A lone tryptophan sits in a loop at one side of the binding site on our target, a DUF2811 domain-containing protein from Leptolyngbyaceae. The binder is a nanobody (VHH). Every structure here is computed, so each effect on binding is a prediction rather than a measurement.

The target sequence: MITTSISTIVEVKEPLHSALQRFLDTHSDWDQDRLLNAALSLFLLQNSQTREPDAARIYLDSIFKHPAEDL

The starting nanobody: QVQLVESGGGLVQAGGSLRLSCAASGRTSSIFIMGWFRQAPGKERESVAAILLDYGVTHYADSVKGRFTISRDNSKNTVYLQMNSLKPEDTAVYYCAALAELVVGPGGSFDYWGQGTQVTVSS

Modelled complex:
């Protein structure tokens, strides 16, 4: 199943953004999009009062290594 | 805590089918995800399929989509991997694995692993 992506703008606290860049620099199989979708989906799964099957799918997909994608 | 036992491996001709089972015992109520991984000689271990037990949501490697199906029994203590249209390149040791803590992190390390079951697909 192909999921449509939405682009949005958020502000990230400078110390957190620095930590994010260090993480990405040392973990080549992660990128910012993968990380943010994994974190957001996990937060929703852990905190939503209703079932979130789309978040569950996005989370599950995010925890596995993916081969490099050609687009 | 959790012990995983695989069964159902064996030798099968190309185009054939095989069904793997993985039974979890011990503290099974703590398991969120169960999955199958495989490792062929000289290759890195790779993910094959996984299921988020509570939701029933599944994930498959591209190489097996449409041919393999992961499922669970009603107790959610046993998962199955139905492998159809098998190819020689599917030959590997297949491992069952379980994740007892939802985390976001590198490596995708699962907490518990079975001993593995050999699947051999002859041409």
């Amino acid at each position: 199943m192909i999921t449509t992506s939405i682009s949005t703008i958020v502000e990230v606290k400078e110390p957190l953004h620095s930590a994010l860049q260090r993480f990405l620099d040392t973990h080549s199989d992660w990128d910012q999009d993968r990380l943010l979708n994994a974190a957001l989906s996990l937060f929703l799964l852990q905190n939503s009062q209703t079932r979130e099957p789309d978040a569950a799918r996005i989370y599950l997909d995010s925890i596995f290594k993916h081969p490099a994608e050609d687009l | 805590q959790v012990q995983l036992v695989e069964s159902g491996g064996g030798l099968v001709q190309a185009g054939g089918s095989l069904r793997l089972s993985c039974a979890a015992s011990g503290r099974t109520s703590s398991i969120f995800i169960m999955g199958w991984f495989r490792q062929a000689p000289g290759k890195e271990r790779e993910s094959v399929a996984a299921i988020l037990l509570d939701y029933g949501v599944t994930h498959y490697a591209d190489s097996v989509k449409g041919r393999f199906t992961i499922s669970r029994d009603n107790s959610k203590n046993t998962v199955y991997l139905q492998m159809n249209s098998l190819k020689p390149e599917d030959t590997a040791v297949y491992y069952c694995a379980a994740l007892a803590e939802l985390v976001v992190g590198p490596g995708g390390s699962f907490d518990y692993w079975g001993q593995g079951t050999q699947v051999t697909v002859s041409s």

Numbering runs sequentially along each chain, with no antibody scheme. At the start, the binder's CDR3 loop meets that tryptophan, W30, along with target F23, A38, L42 and Y59. CDR2 lies along the target from R51 to F64, and framework residues also gather around F64. Each variant is compared with the parent, meaning the best design so far.

Is V104->I, in CDR3, beneficial, detrimental or neutral? Neutral, by prediction. Valine rests against target W30, A38 and L42, and isoleucine keeps these while also reaching A39. This hydrophobic patch seems to have room for the extra carbon without rewarding it, so the parent stays.

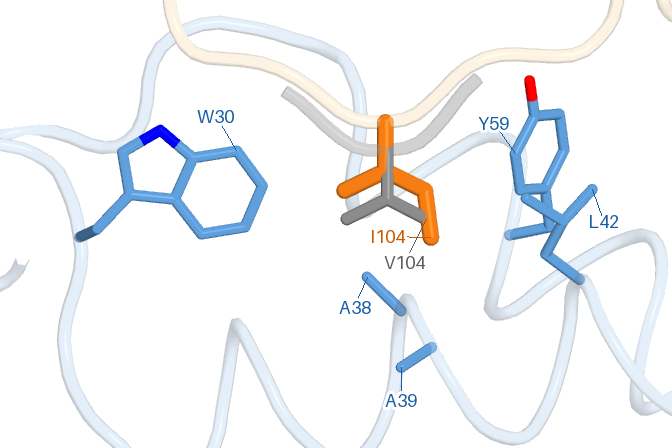
V104->I, with the old side chain in gray, the new one in orange, and target W30, A38, A39, L42 and Y59 in blue. Throughout, dashed lines are the polar contacts of just the one model drawn; a bond that most other predictions lack is treated as absent in the text.

A basic question next: what does I51->G, in CDR2, do to affinity? It is predicted to reduce it. Isoleucine only grazes target L60, yet with glycine the binder has no reliable placement. So slight a contact hardly explains the loss; perhaps the side chain supports CDR2 from within. The parent keeps its isoleucine.

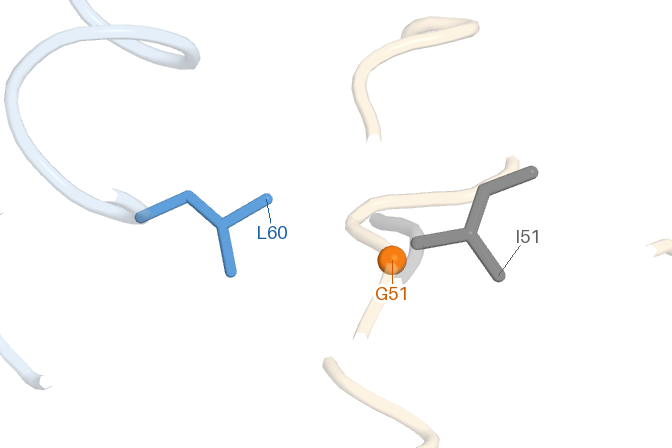
I51->G beside target L60.

Would G105->D, in CDR3, tighten or loosen the grip? Tighten it, in the model, and this variant becomes the parent. Glycine brushes target W30, while aspartate finds no lasting partner. Elsewhere, binder L102 gains a backbone hydrogen bond to target Q46 and leaves target L42, and binder F37 leaves target F64. The benefit may be indirect, through the shape of the loop.

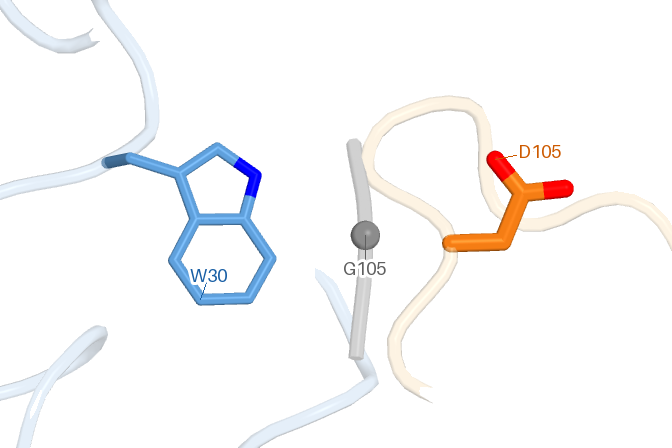
G105->D beside target W30.

Would A50->E + L52->F + Y55->W + P106->K make a stronger or a weaker candidate? Far weaker, the prediction says, and it is dropped. In the parent's CDR2, A50 touches target F64 and L52 touches target A56, while Y55 nestles among target L45, R51, E52, P53 and A56 and hydrogen-bonds to the E52 backbone. In CDR3, P106 meets target F23 and W30. The variant cannot be placed with confidence. Added charge or bulk could spoil these fits, but no single substitution can be blamed.

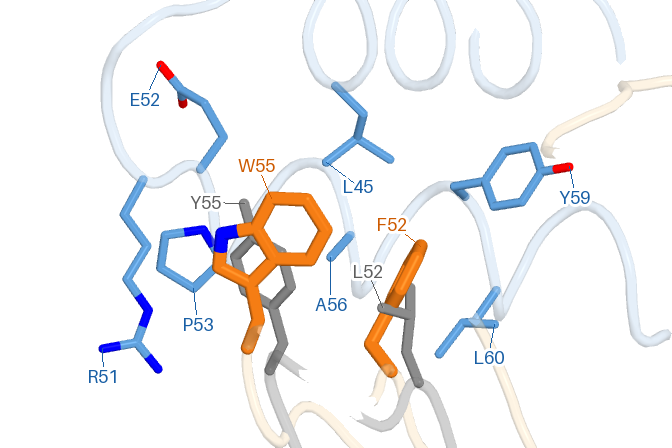
Y55->W + L52->F with target L45, R51, E52, P53 and A56.

If V104->I were built on the present parent, would it bind better? Probably not; they are predicted to be about even. Valine now touches target W30 and A38, isoleucine adds L42, and binder I33 picks up target Y59. Again the extra contact brings no clear gain, and the parent stands.

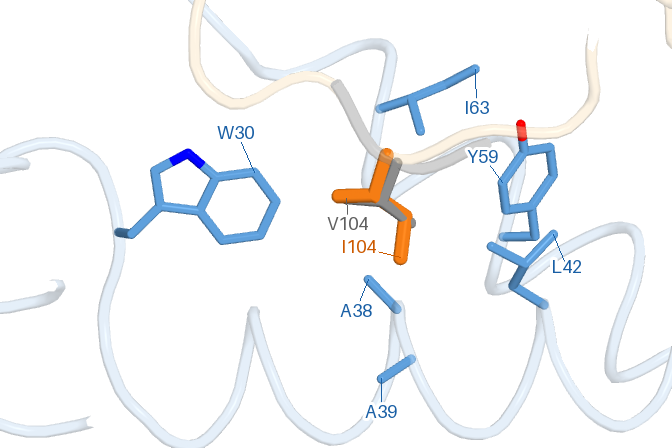
V104->I among target W30, A38, L42 and Y59.

How should we class V104->Q: beneficial, detrimental or neutral? Strongly detrimental, as computed. Valine's packing against target W30 and A38 gives way to an uncertain binding mode. A polar amide probably suits this greasy patch poorly, whereas valine and isoleucine both match it. Valine stays.

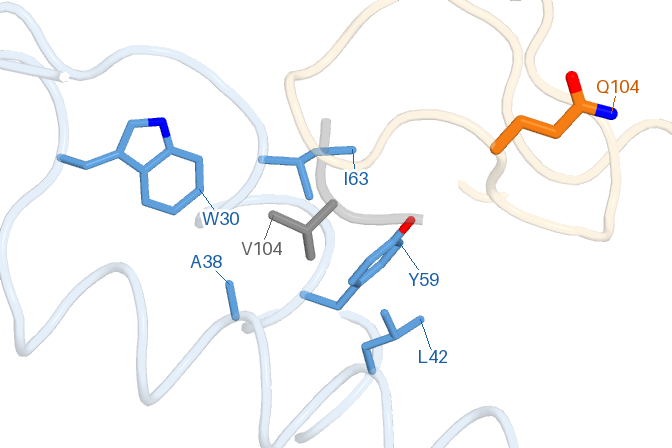
V104->Q laid onto the parent's pose, with target W30, A38 and L42.

What does V57->A + L99->F do to affinity? It sharply reduces predicted affinity, so neither substitution is kept. In the parent, V57 of CDR2 sits against target A56, R57 and L60, while L99 of CDR3 just skims target Y59. For the variant, no dependable arrangement emerges. Alanine may be too short to cover that stretch of helix, or phenylalanine may crowd the base of CDR3; we cannot separate the two.

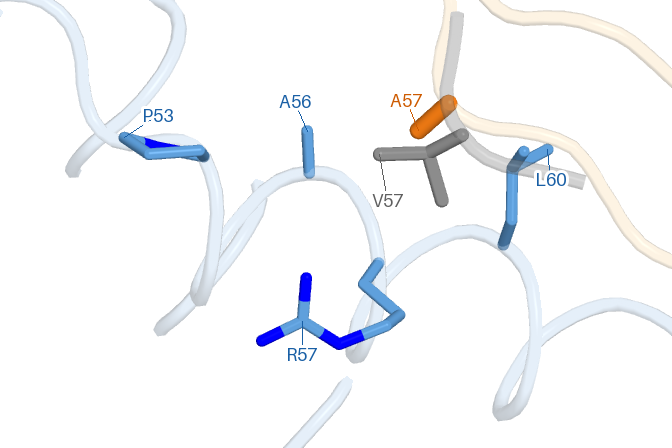
V57->A with target P53, A56, R57 and L60.

Would L102->D, in CDR3, tighten or loosen the hold on the target? Loosen it greatly, by prediction, and the parent is unchanged. Leucine lies against target Y59 and makes a backbone hydrogen bond to target Q46; with aspartate, the binder's position is left in doubt. Aspartate offers the same backbone, so the likely trouble is a charge replacing a hydrocarbon beside an aromatic ring.

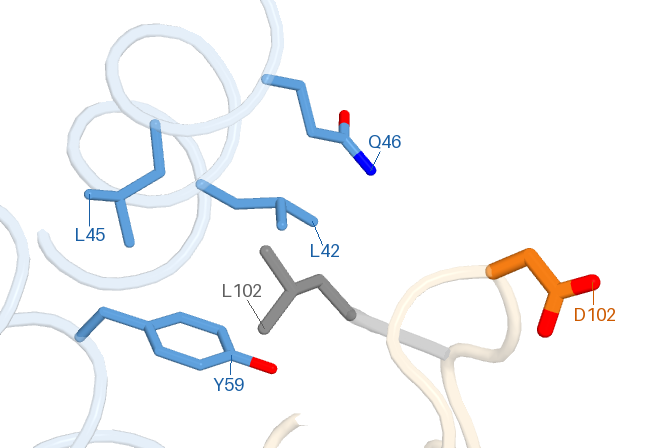
L102->D laid onto the parent's pose, with target L42, L45, Q46 and Y59.

Is H59->F + P106->I a stronger or a weaker candidate? Weaker, it seems from the model, and it is set aside. Binder H59, in CDR2, leans on target L60 and F64 and hydrogen-bonds to target D61, while binder P106 rests on target F23 and W30. The variant finds no convincing fit. Phenylalanine cannot make histidine's hydrogen bond, and isoleucine lacks proline's restraint on the backbone, so either could be responsible.

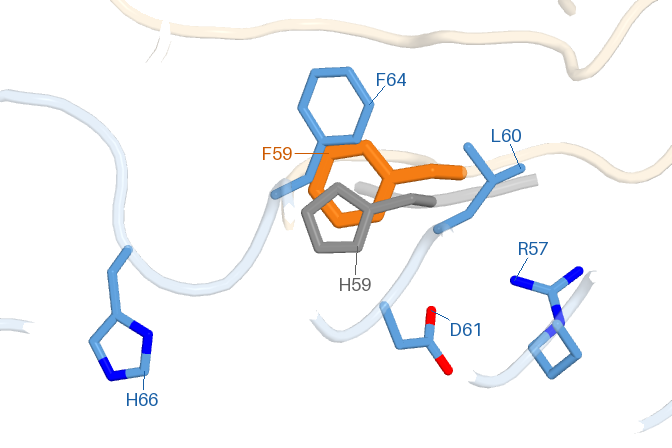
H59->F with target R57, L60, D61 and F64.

Suppose H59->S were built: would it beat the parent? Probably not; their computed binding is about level, and histidine stays. Serine keeps the contact with target L60 and the hydrogen bond to target D61, but gives up target F64. The framework may compensate, as binder F37 returns to F64 and binder S47 hydrogen-bonds to its backbone. Meanwhile, binder D54 loses its backbone hydrogen bond to target R51, and binder K65 comes near the like charge of target K65. A small polar side chain appears to be enough here.

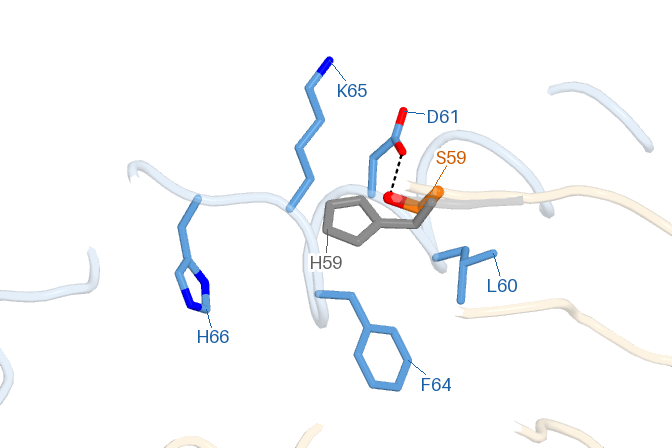
H59->S with target L60, D61, F64 and K65.

Which label fits V104->I + D105->R + G108->L + S109->E, all in CDR3: beneficial, detrimental or neutral? Beneficial, in the prediction, and all four pass into the new parent. Isoleucine again adds target L42 to W30 and A38. Arginine lightly touches target W30 and leucine settles against target I63, where their predecessors have no stable partners. Position 109 has none before or after. Binder F37 regains target F64, and binder L102 loses its hydrogen bond to target Q46. Since V104->I alone is neutral, the gain presumably needs at least one of the others. Notice too that a negative charge at 105 is evidently not essential.

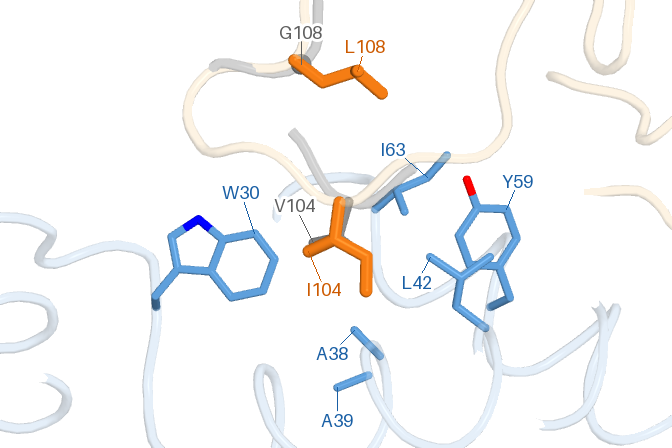
V104->I + G108->L with target W30, A38, L42 and I63.

Another simple question: what does I33->Y, in CDR1, do to affinity? It lowers the modelled affinity, so isoleucine remains. Tyrosine keeps isoleucine's contact with target L60 and extends to target I63. Around it the interface shifts: binder V57 trades target A56 for L60, binder T58 gains a backbone hydrogen bond to target R57, and binder L102 reaches target L45. However, binder F37 leaves target F64, and binder P106 leaves target H27. The bulky ring may nudge the binder out of a better overall fit.

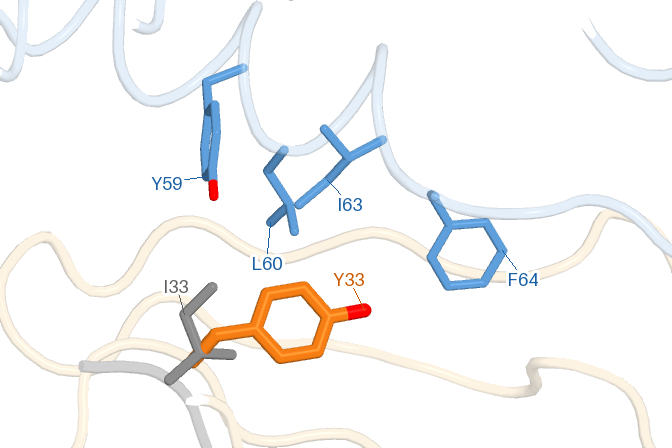
I33->Y with target Y59, L60, I63 and F64.

Would A100->V + L108->G, both in CDR3, tighten or loosen the grip? Tighten it, as computed, and this becomes the parent. Neither alanine nor valine at 100 holds a contact with the target, and the return to glycine at 108 surrenders most of the packing on target I63. Elsewhere, binder I33 reaches target Y59, binder L102 recovers its backbone hydrogen bond to target Q46, and binder P106 leaves target H27 while gaining a backbone hydrogen bond to target W30. The loop may be settling into a better shape, though we cannot credit either substitution alone.

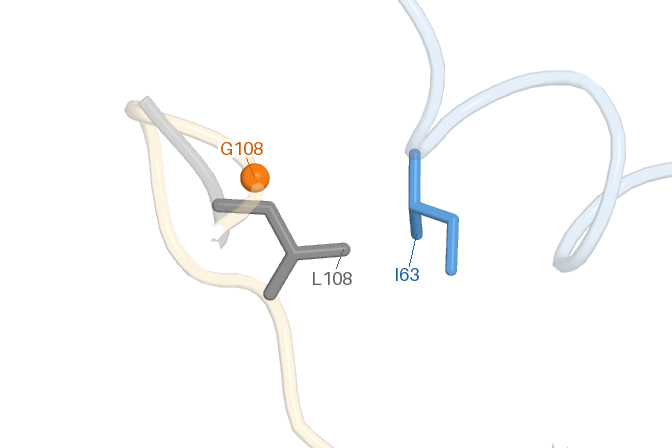
L108->G beside target I63.

Does I51->V give a stronger or a weaker candidate? Neither; it seems equivalent in the model, and the parent carries on. Both side chains make only glancing contact with target L60. Recall that glycine here fares worse, which suggests that a branched hydrophobic residue helps hold CDR2 in shape and that either of these will serve.

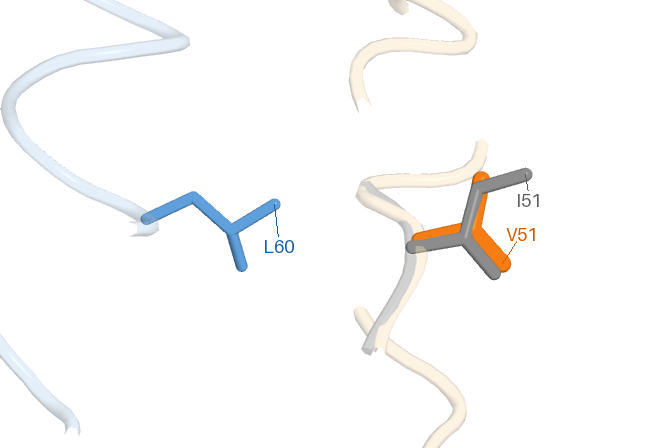
I51->V beside target L60.

If we built F32->K, in CDR1, would it outdo the parent? Most likely yes, by prediction, and it is adopted. Neither phenylalanine nor lysine engages the target consistently, and the only change in contacts is that binder P106 stops packing against target W30. The contacts do not explain this gain. Lysine may simply be more comfortable in an exposed spot, but that is a guess.

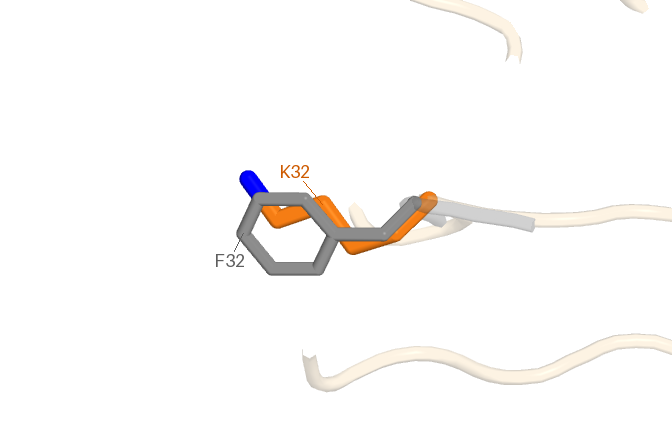
F32->K, with no target residue close enough to be drawn.

Is I33->V + P106->R beneficial, detrimental or neutral? Heavily detrimental, as modelled, and it is discarded. Isoleucine lies against target Y59 and L60, whereas valine scarcely reaches L60. Proline rests on target F23 and makes a backbone hydrogen bond to target W30, whereas arginine only brushes H27 and W30. Binder I104 gains target A39, but binder D54 loses its salt bridge with target R51, and binder Y55 its hydrogen bond to the target E52 backbone. Poorer packing at either substituted position may unsettle the interface as far away as CDR2.

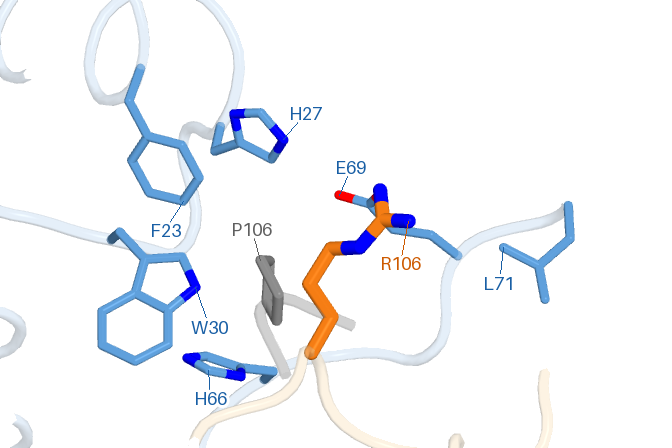
P106->R with target F23, H27 and W30.

The best design overall is the F32->K variant, which differs from the start by F32->K + A100->V + V104->I + G105->R + S109->E. It is predicted to bind far better than the starting nanobody, with moderate confidence in the modelled interface.

Its sequence: QVQLVESGGGLVQAGGSLRLSCAASGRTSSIKIMGWFRQAPGKERESVAAILLDYGVTHYADSVKGRFTISRDNSKNTVYLQMNSLKPEDTAVYYCAALVELVIRPGGEFDYWGQGTQVTVSS

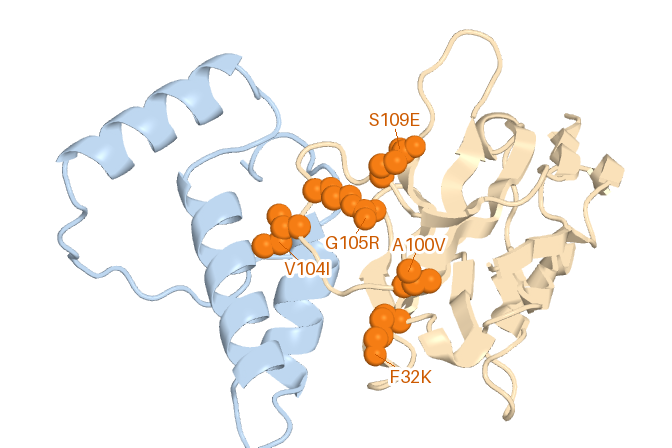
The whole final complex, with the target in pale blue, the binder in pale orange, and the side chains that differ from the start as orange spheres.

So what does this target want from a binder? The predictions favor hydrophobic cover for its helices: valine or isoleucine at binder 104 against target W30, A38 and L42, leucine at 102 against target Y59, and isoleucine at 33 against target Y59 and L60. The best design also keeps binder P106 on target F23, binder L52 and V57 on target A56, and binder F37, S47, A50 and F110 around target F64. Polar links frame this packing. Binder D54 and E44 form salt bridges with target R51 and K65 respectively, binder Y55 hydrogen-bonds to the target E52 backbone, and binder V103 makes a backbone hydrogen bond to target Y59. At binder 59, either histidine or serine can bond to target D61.

The predictions disfavor a polar side chain at binder 104, a negative charge at 102, a bulky tyrosine at 33 and glycine at 51. Every variant that replaces binder P106 also falls behind, though always alongside other substitutions. They favor keeping the packed core and exploring positions with little direct contact, such as binder 32 and 105, where charged side chains are welcome.